Target, 7,8-dihydroneopterin aldolase from Chitinophagaceae: MFVIQLNNLEFFAHHGIHEEERILGNSFIVNLSCSLKTYVDGVNKIEETVNYVSVYDIVKKRMAIPTPLLETVAKEIADEIAESDKRIQRIAVSIEKKGPPVAGMQGSVAVQYLKGF

Starting antibody Fv: VH: QVQLVQSGAEVKKPGASVKVSCKASGYTFTDALMNWVRQATGQGLEWMGWMATESGRIGYAQKFQGRVTMTRNTSISTAYMELSSLRSEDTAVYYCAREYWVETEGGGIMKQVWGQGTTVTVSS VL: QSVLTQPPSVSAAPGQKVTISCSGSSSNIGSPFVYWYQQLPGTAPKLLIYSDDERASGIPDRFSGSKSGTSATLGITGLQTGDEADYYCGTYDTSLGKAGVFGGGTKLTVL

Computed backbone of the complex, before any changes:
Amino acid sequence: MFVIQLNNLEFFAHHGIHEEERILGNSFIVNLSCSLKTYVDGVNKIEETVNYVSVYDIVKKRMAIPTPLLETVAKEIADEIAESDKRIQRIAVSIEKKGPPVAGMQGSVAVQYLKGF
Amino acid sequence: QVQLVQSGAEVKKPGASVKVSCKASGYTFTDALMNWVRQATGQGLEWMGWMATESGRIGYAQKFQGRVTMTRNTSISTAYMELSSLRSEDTAVYYCAREYWVETEGGGIMKQVWGQGTTVTVSS
Amino acid sequence: QSVLTQPPSVSAAPGQKVTISCSGSSSNIGSPFVYWYQQLPGTAPKLLIYSDDERASGIPDRFSGSKSGTSATLGITGLQTGDEADYYCGTYDTSLGKAGVFGGGTKLTVL
């Protein structure tokens, strides 16, 4: 079984429930993994694995649409990837908002959506 | 074309308050951040706070917390900044600046407009 | 003391290139967008650059912005005498609930 990962995808986007977030924007990090369904021995052609460019384009397009909740963004990314390639059995999408939105808080907040688990 | 027109110069004594107005012309008061920024003579820019114009959410600079009050009157497209307990160090030019994000297919464009500034002089 | 550190002054001859640095932290340059402003003598500031490297409307392409880690840079090529001004970097610091912050400013002299 193969798991295909897109790691540390960086985006500047305008997601957030507060008006100032939708105007000012934030930095986000997206991590994504896809697991393929039942698989023949060996992978030696591009059509036998996940198309990274197509998956990245799905992520990029969805991140460009301002959305109040990161949960919505993560779920819709996962759903669209699943529609694009029916061989995908499981998808994990993580969206991390960099910089705490709360004064004094160190670190970040993130949402993870698990599809097909 | 959008303009921000601020109220005229003010002279105040220590301990008084000042309220500066900032009127937007050319369209209705809509989703934006109205920032207030001051600049003492020969000094740099100092951010005082923003107000999100639709929701009324406010972020004050910690330095001014407790002395600054930002309000708005949406029916006349006017924002206000009031600074209380004035000191000589509050002598500065006070600017309002409106910024907003315009969505495009490529992500968007930031638009920003500044008022002409209001000189506030605090002297005994 | 400014949260964002800029050199107090820079100078160069007409036609040359200059860069102006802005140093901070992960919460005020690393994560949030960086803005650059030009202030001509006796006028309100004018937005030059937003979102780290995007030129504001009407700003010529000889102005550029970039960011690496916790440091941002404004580049100006083909210097003109009309570029003589004060330049500020600014951000909305994420650790302070999106409070705005400015650099101390850089005076550009065109000799």

The site centers on target residues 18 to 24, a mostly helical stretch where the acidic E19 and E20 lie close to the hydrophobic I23 and L24. Antibody residues are marked HC (heavy chain) or LC (light chain), and unmarked residues belong to the target. Numbering is sequential along each chain.

At the start, HC L33, HC W50 and HC R57 gather around E20, and the CDR-H2 loop hydrogen bonds to E19. CDR-H3 reaches H14 and P66, while the light chain meets F12 and the segment from L24 to S27. Each design is compared with the parent, the best sequence up to that point. All structures and binding effects described here are computed rather than measured.

## Design 1: LC G97S

Problem: What happens when a glycine in CDR-L3 gains a small polar side chain?

Solution: LC G97S leaves predicted binding about the same. Neither glycine nor serine makes a lasting contact with the target here, and the loop appears to tolerate either. The starting sequence remains the parent.

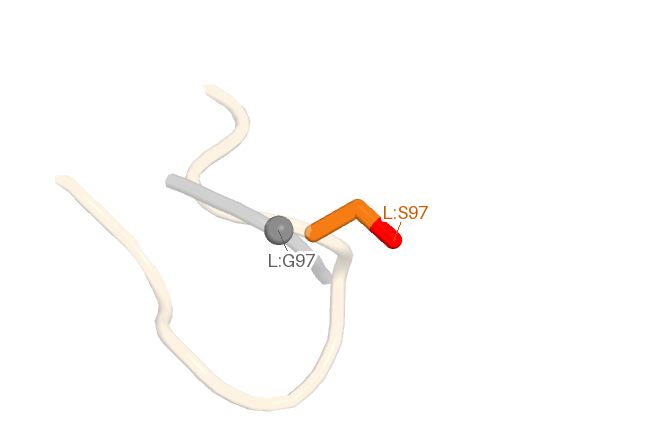
Close-up of LC G97S, with the old side chain gray and the new one orange; target residues, blue in the close-ups, are too distant to appear here. Dashes in these pictures mark polar contacts in a single prediction; some don't hold up in repeat predictions, and the text doesn't count them.

## Design 2: HC R57S/LC L96Y

Problem: How does a shorter side chain in CDR-H2 combine with an aromatic one in CDR-L3?

Solution: HC R57S/LC L96Y is predicted to impair binding. HC R57 lies against H18 and E20 and forms a salt bridge with E20, whereas serine offers only a hydrogen bond to E20. HC E54 also ends up near the like-charged E19.

LC position 96 has no stable contact as leucine or tyrosine. The lost arginine is therefore the likelier cause, although the pair does not isolate it. Neither substitution is kept.

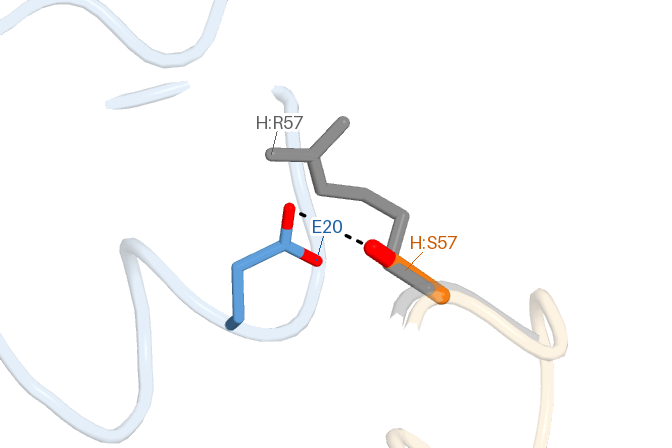
HC R57S beside target E20.

## Design 3: HC L33W/LC D52I

Problem: What follows from placing tryptophan in CDR-H1 and isoleucine in CDR-L2?

Solution: Computed binding goes down sharply with HC L33W/LC D52I. In the parent, HC L33 nestles among E20, I23 and L24, while LC D52 makes no consistent contact. The variant cannot be placed reliably on the target, so its contacts are unknown. Tryptophan may be too bulky for the space leucine fills, but the light-chain change could also contribute. The parent stands.

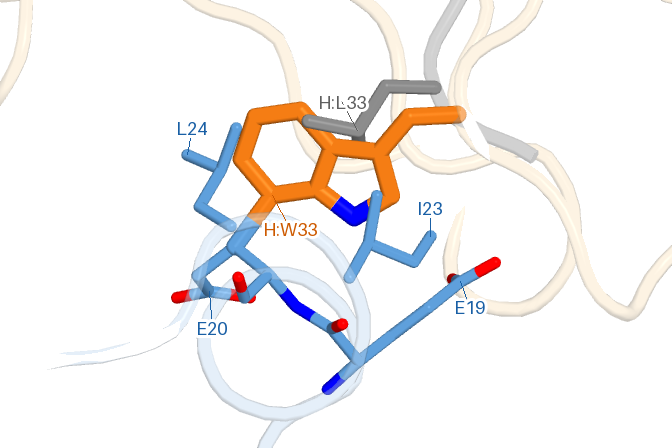
HC L33W with target E19, E20, I23 and L24.

## Design 4: HC E54R/HC G108P

Problem: What is the effect of reversing a charge in CDR-H2 while adding a proline to CDR-H3?

Solution: HC E54R/HC G108P is favored by the calculation. HC position 54 keeps its backbone hydrogen bond to E19, and the arginine also rests against that residue. A positive side chain plausibly suits this acidic neighbor better than a negative one. Elsewhere, HC T53 gains a hydrogen bond to E19 and HC W101 gains one to the I23 backbone, while HC E103 leaves P66.

HC position 108 has no steady contact before or after, though proline could stiffen the loop. The credit cannot be divided, and both substitutions enter the new parent.

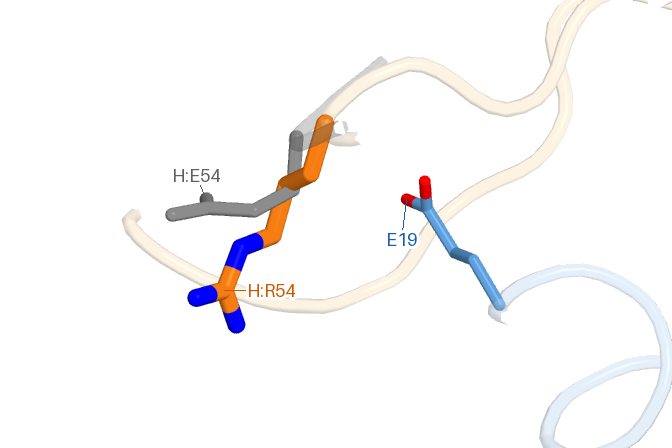
HC E54R next to target E19.

## Design 5: HC D31N

Problem: HC D31 in CDR-H1 sits near both E19 and R22. What does neutralizing it do?

Solution: With HC D31N, predicted binding is much weaker. The parent's aspartate touches E19 and I23 and forms a salt bridge with R22. Asparagine would relieve repulsion from E19 but give up that bridge, which may matter more in this parent. The explanation is tentative, since the variant yields no dependable model of the complex. Aspartate stays.

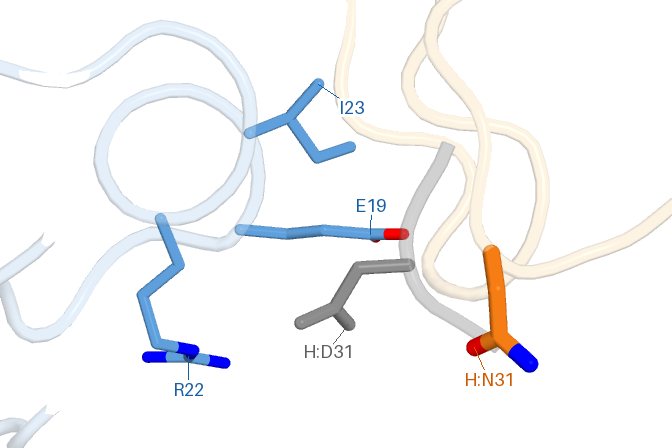
HC D31N with target E19, R22 and I23.

## Design 6: HC W50P

Problem: How does the antibody respond to proline in place of tryptophan at the start of CDR-H2?

Solution: HC W50P is expected to reduce affinity greatly. The tryptophan ring presses against E20, and no trustworthy binding arrangement emerges for the variant. Proline removes that broad surface and also restricts the backbone, so lost packing and a distorted strand are both possible causes. The substitution is dropped.

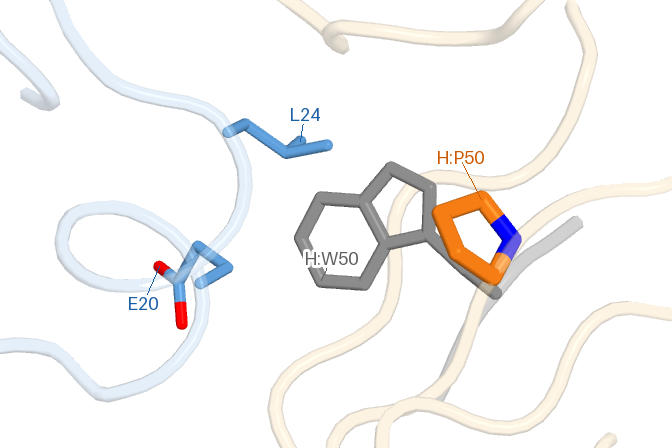
HC W50P overlaid on the parent's pose, with target E20 and L24.

## Design 7: LC P32M

Problem: What changes when a CDR-L1 proline becomes a longer, flexible methionine?

Solution: LC P32M is predicted to improve binding. Proline only grazes F12, whereas methionine reaches L24, probably covering more of this hydrophobic patch. The backbone of LC S31 also regains a hydrogen bond to S27. These gains appear to outweigh the loss of the HC T53 hydrogen bond and the HC R54 packing at E19. This design becomes the parent.

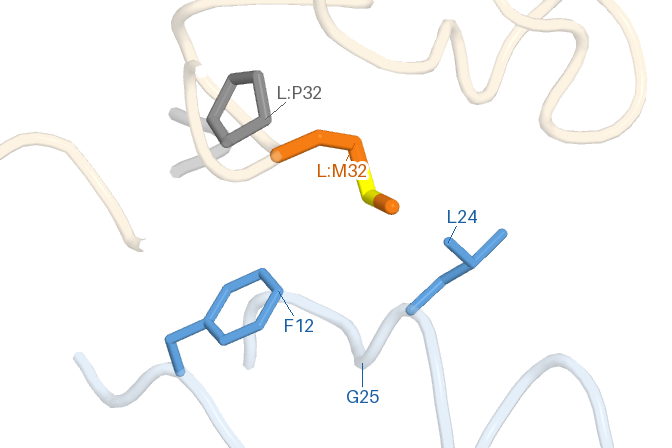
LC P32M among target F12, L24 and G25.

## Design 8: HC R54K

Problem: Does it matter which positive residue occupies HC position 54?

Solution: HC R54K makes little difference to computed binding. Lysine preserves the backbone hydrogen bond to E19 and adds some packing against it. The two basic side chains seem interchangeable here, and the parent keeps arginine.

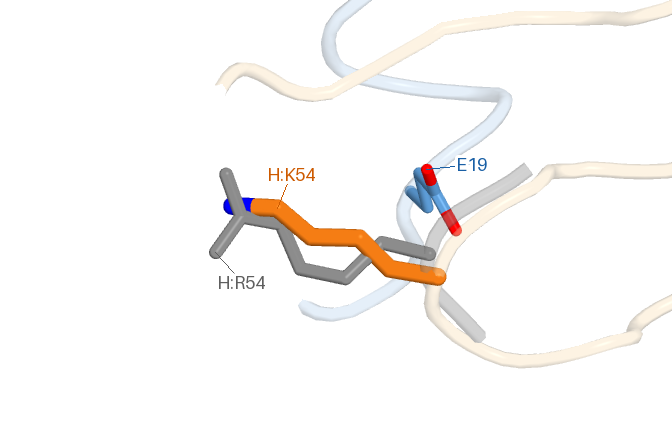
HC R54K beside target E19.

## Design 9: HC R57S/HC E99Y

Problem: How does serine at HC position 57 fare alongside a tyrosine in CDR-H3?

Solution: The calculation disfavors HC R57S/HC E99Y. Serine loses the salt bridge to E20 and the contact with H18, and now only skims E20. Tyrosine, despite its size, makes less contact with I23 than HC E99 does. HC R54 gains contact with E19 and LC F33 with A13, while HC W101 shifts its hydrogen bond from the I23 backbone to that of R22.

Both designs containing HC R57S fall behind their parents, which suggests that the arginine matters, though neither tests it alone. The parent is unchanged.

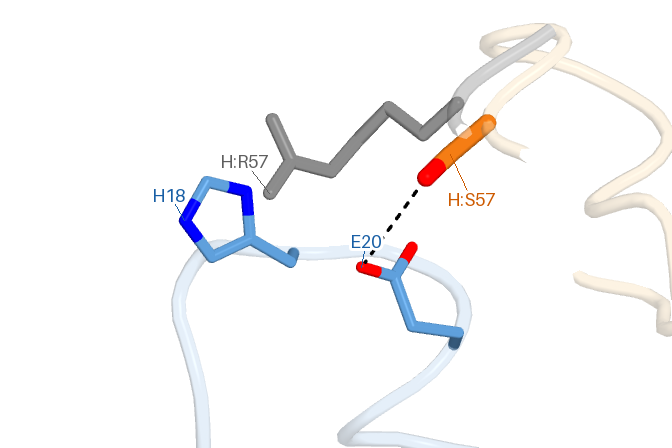
HC R57S with target H18 and E20.

## Design 10: LC K98F

Problem: What comes of exchanging a hydrogen-bonding lysine in CDR-L3 for phenylalanine?

Solution: Computed binding goes up with LC K98F. Lysine touches L24 and hydrogen bonds to N26 and the G25 backbone. Phenylalanine gives up those bonds but fits against E20, E21, L24 and P101. The ring's broader packing is probably worth more than polar bonds that must compete with water.

The heavy chain adjusts too. HC E99 meets L24, and HC W101 hydrogen bonds to H14 and the R22 backbone in place of the I23 backbone. The HC D31 salt bridge and the HC R54 backbone bond to E19 are lost. LC F98 is carried forward.

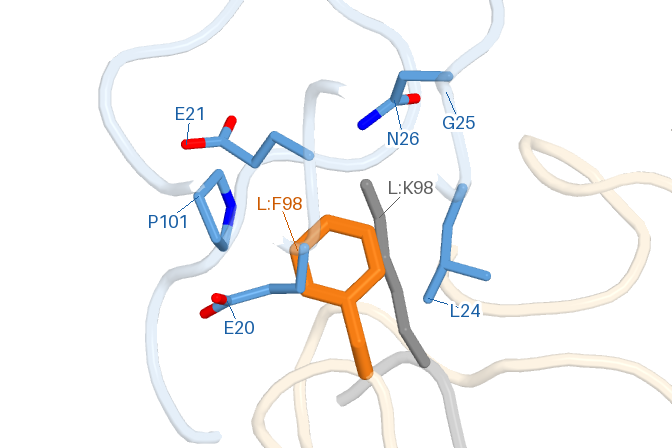
LC K98F with target E20, E21, L24, G25, N26 and P101.

## Design 11: LC G30A

Problem: What does an added methyl group do at LC position 30 in CDR-L1?

Solution: Predicted binding is essentially unchanged by LC G30A. This position hydrogen bonds to target K98 through its backbone, which alanine can do just as glycine does. The parent retains glycine.

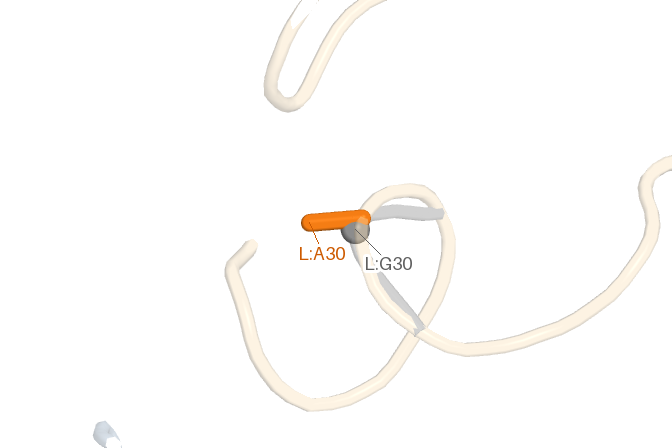
LC G30A, with no target residue near enough to be drawn.

## Design 12: HC E105L

Problem: What results from turning HC E105 in CDR-H3 into a hydrophobic residue?

Solution: HC E105L is expected to leave affinity about where it is. Glutamate and leucine both merely brush K60, so there seems to be little surface for leucine to bury. HC M110 picks up a contact with H14 without evident benefit. The substitution is not adopted.

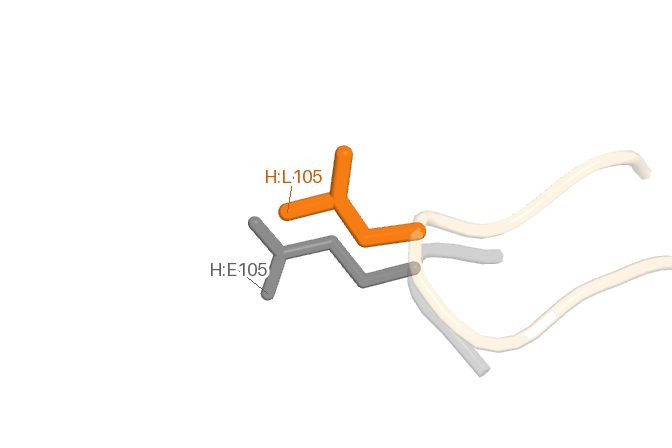
HC E105L, with no target residue within drawing range.

## Design 13: HC E99F/HC M110L

Problem: How do phenylalanine and leucine behave near the two ends of CDR-H3?

Solution: HC E99F/HC M110L is strongly disfavored by the calculation. In the parent, HC E99 contacts L24 and HC M110 spans F12 and L24. Phenylalanine meets I23 instead, and leucine holds no lasting contact. HC P108 also loses F12, and HC W101 loses both P66 and its hydrogen bond to H14.

CDR-H1 gains contacts with E19 and recovers the salt bridge to R22, but these do not appear to compensate. The pattern suggests that CDR-H3 sits less well as a whole, through either substitution or both. Neither is kept.

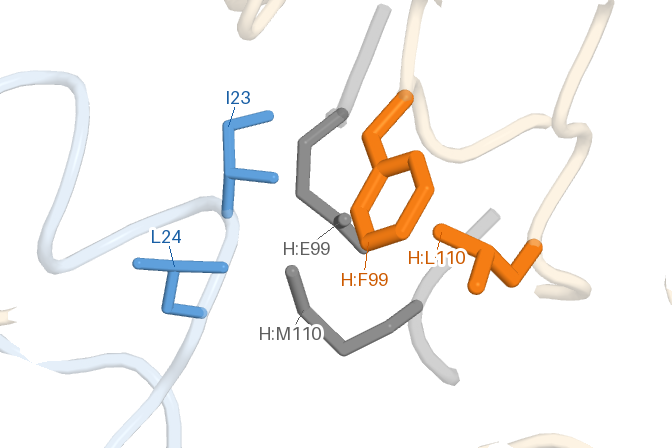
HC E99F/HC M110L with target I23 and L24.

## Design 14: HC L33H/LC F98I

Problem: What happens when two residues facing E20 and L24 change together, one in each chain?

Solution: Predicted binding is far weaker for HC L33H/LC F98I. In the parent, HC L33 also touches I23, and LC F98 also touches E21 and P101. The variant has no reliably modelled position, so new contacts cannot be read. Histidine may be too polar for this patch and isoleucine too small to replace the ring, but their effects cannot be separated. The parent is retained.

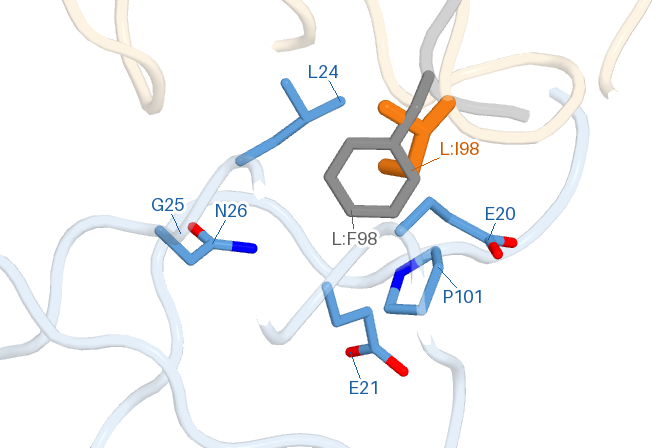
LC F98I overlaid on the parent's pose, with target E20, E21, L24, G25, N26 and P101.

## The final design and what the target prefers

The best design overall is Design 10, which carries HC E54R/HC G108P/LC P32M/LC K98F. Its predicted binding is much stronger than that of the start, and its interface is modelled with confidence.

Final sequence: VH: QVQLVQSGAEVKKPGASVKVSCKASGYTFTDALMNWVRQATGQGLEWMGWMATRSGRIGYAQKFQGRVTMTRNTSISTAYMELSSLRSEDTAVYYCAREYWVETEGGPIMKQVWGQGTTVTVSS VL: QSVLTQPPSVSAAPGQKVTISCSGSSSNIGSMFVYWYQQLPGTAPKLLIYSDDERASGIPDRFSGSKSGTSATLGITGLQTGDEADYYCGTYDTSLGFAGVFGGGTKLTVL

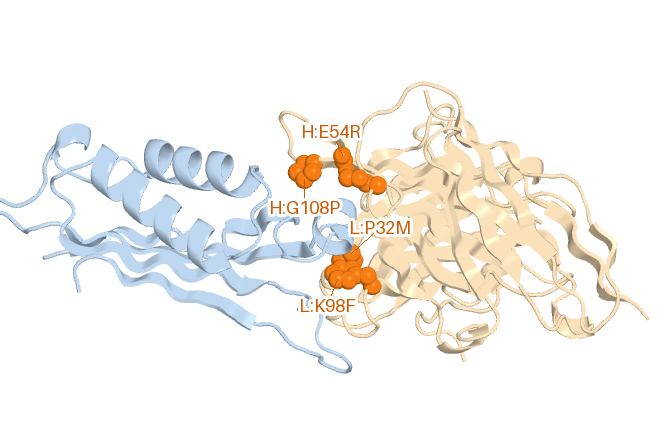
The final complex, with the target pale blue, the antibody pale orange and the side chains that differ from the start as orange spheres.

The predictions favor close, mostly hydrophobic coverage of L24 and its surroundings. HC L33, HC E99, HC M110, LC M32, LC Y92 and LC F98 all converge there, and the clearest single-substitution evidence supports methionine at LC 32 and phenylalanine at LC 98. Alongside, HC W101 covers H14, I23 and P66, while HC P108, HC M110 and LC F33 meet F12.

At the acidic E19 and E20, the calculations prefer arginine at HC 57 and tryptophan at HC 50, and accept either arginine or lysine at HC 54. HC S55 supplies a hydrogen bond to E19. Small light-chain residues complete the rim with hydrogen bonds to S27, K98, G99, G104, Q106 and G107.

The predictions argue against proline at HC 50 and asparagine at HC 31, although the HC D31 salt bridge is absent from the final model. From paired substitutions only, they also caution against bulky or polar rings at HC 33, serine at HC 57, aromatics at HC 99, leucine at HC 110 and isoleucine at LC 98. Single changes to side chains that hardly reach the target leave computed binding flat. What the calculations favor is fuller packing around L24, with positive charge kept beside E19 and E20.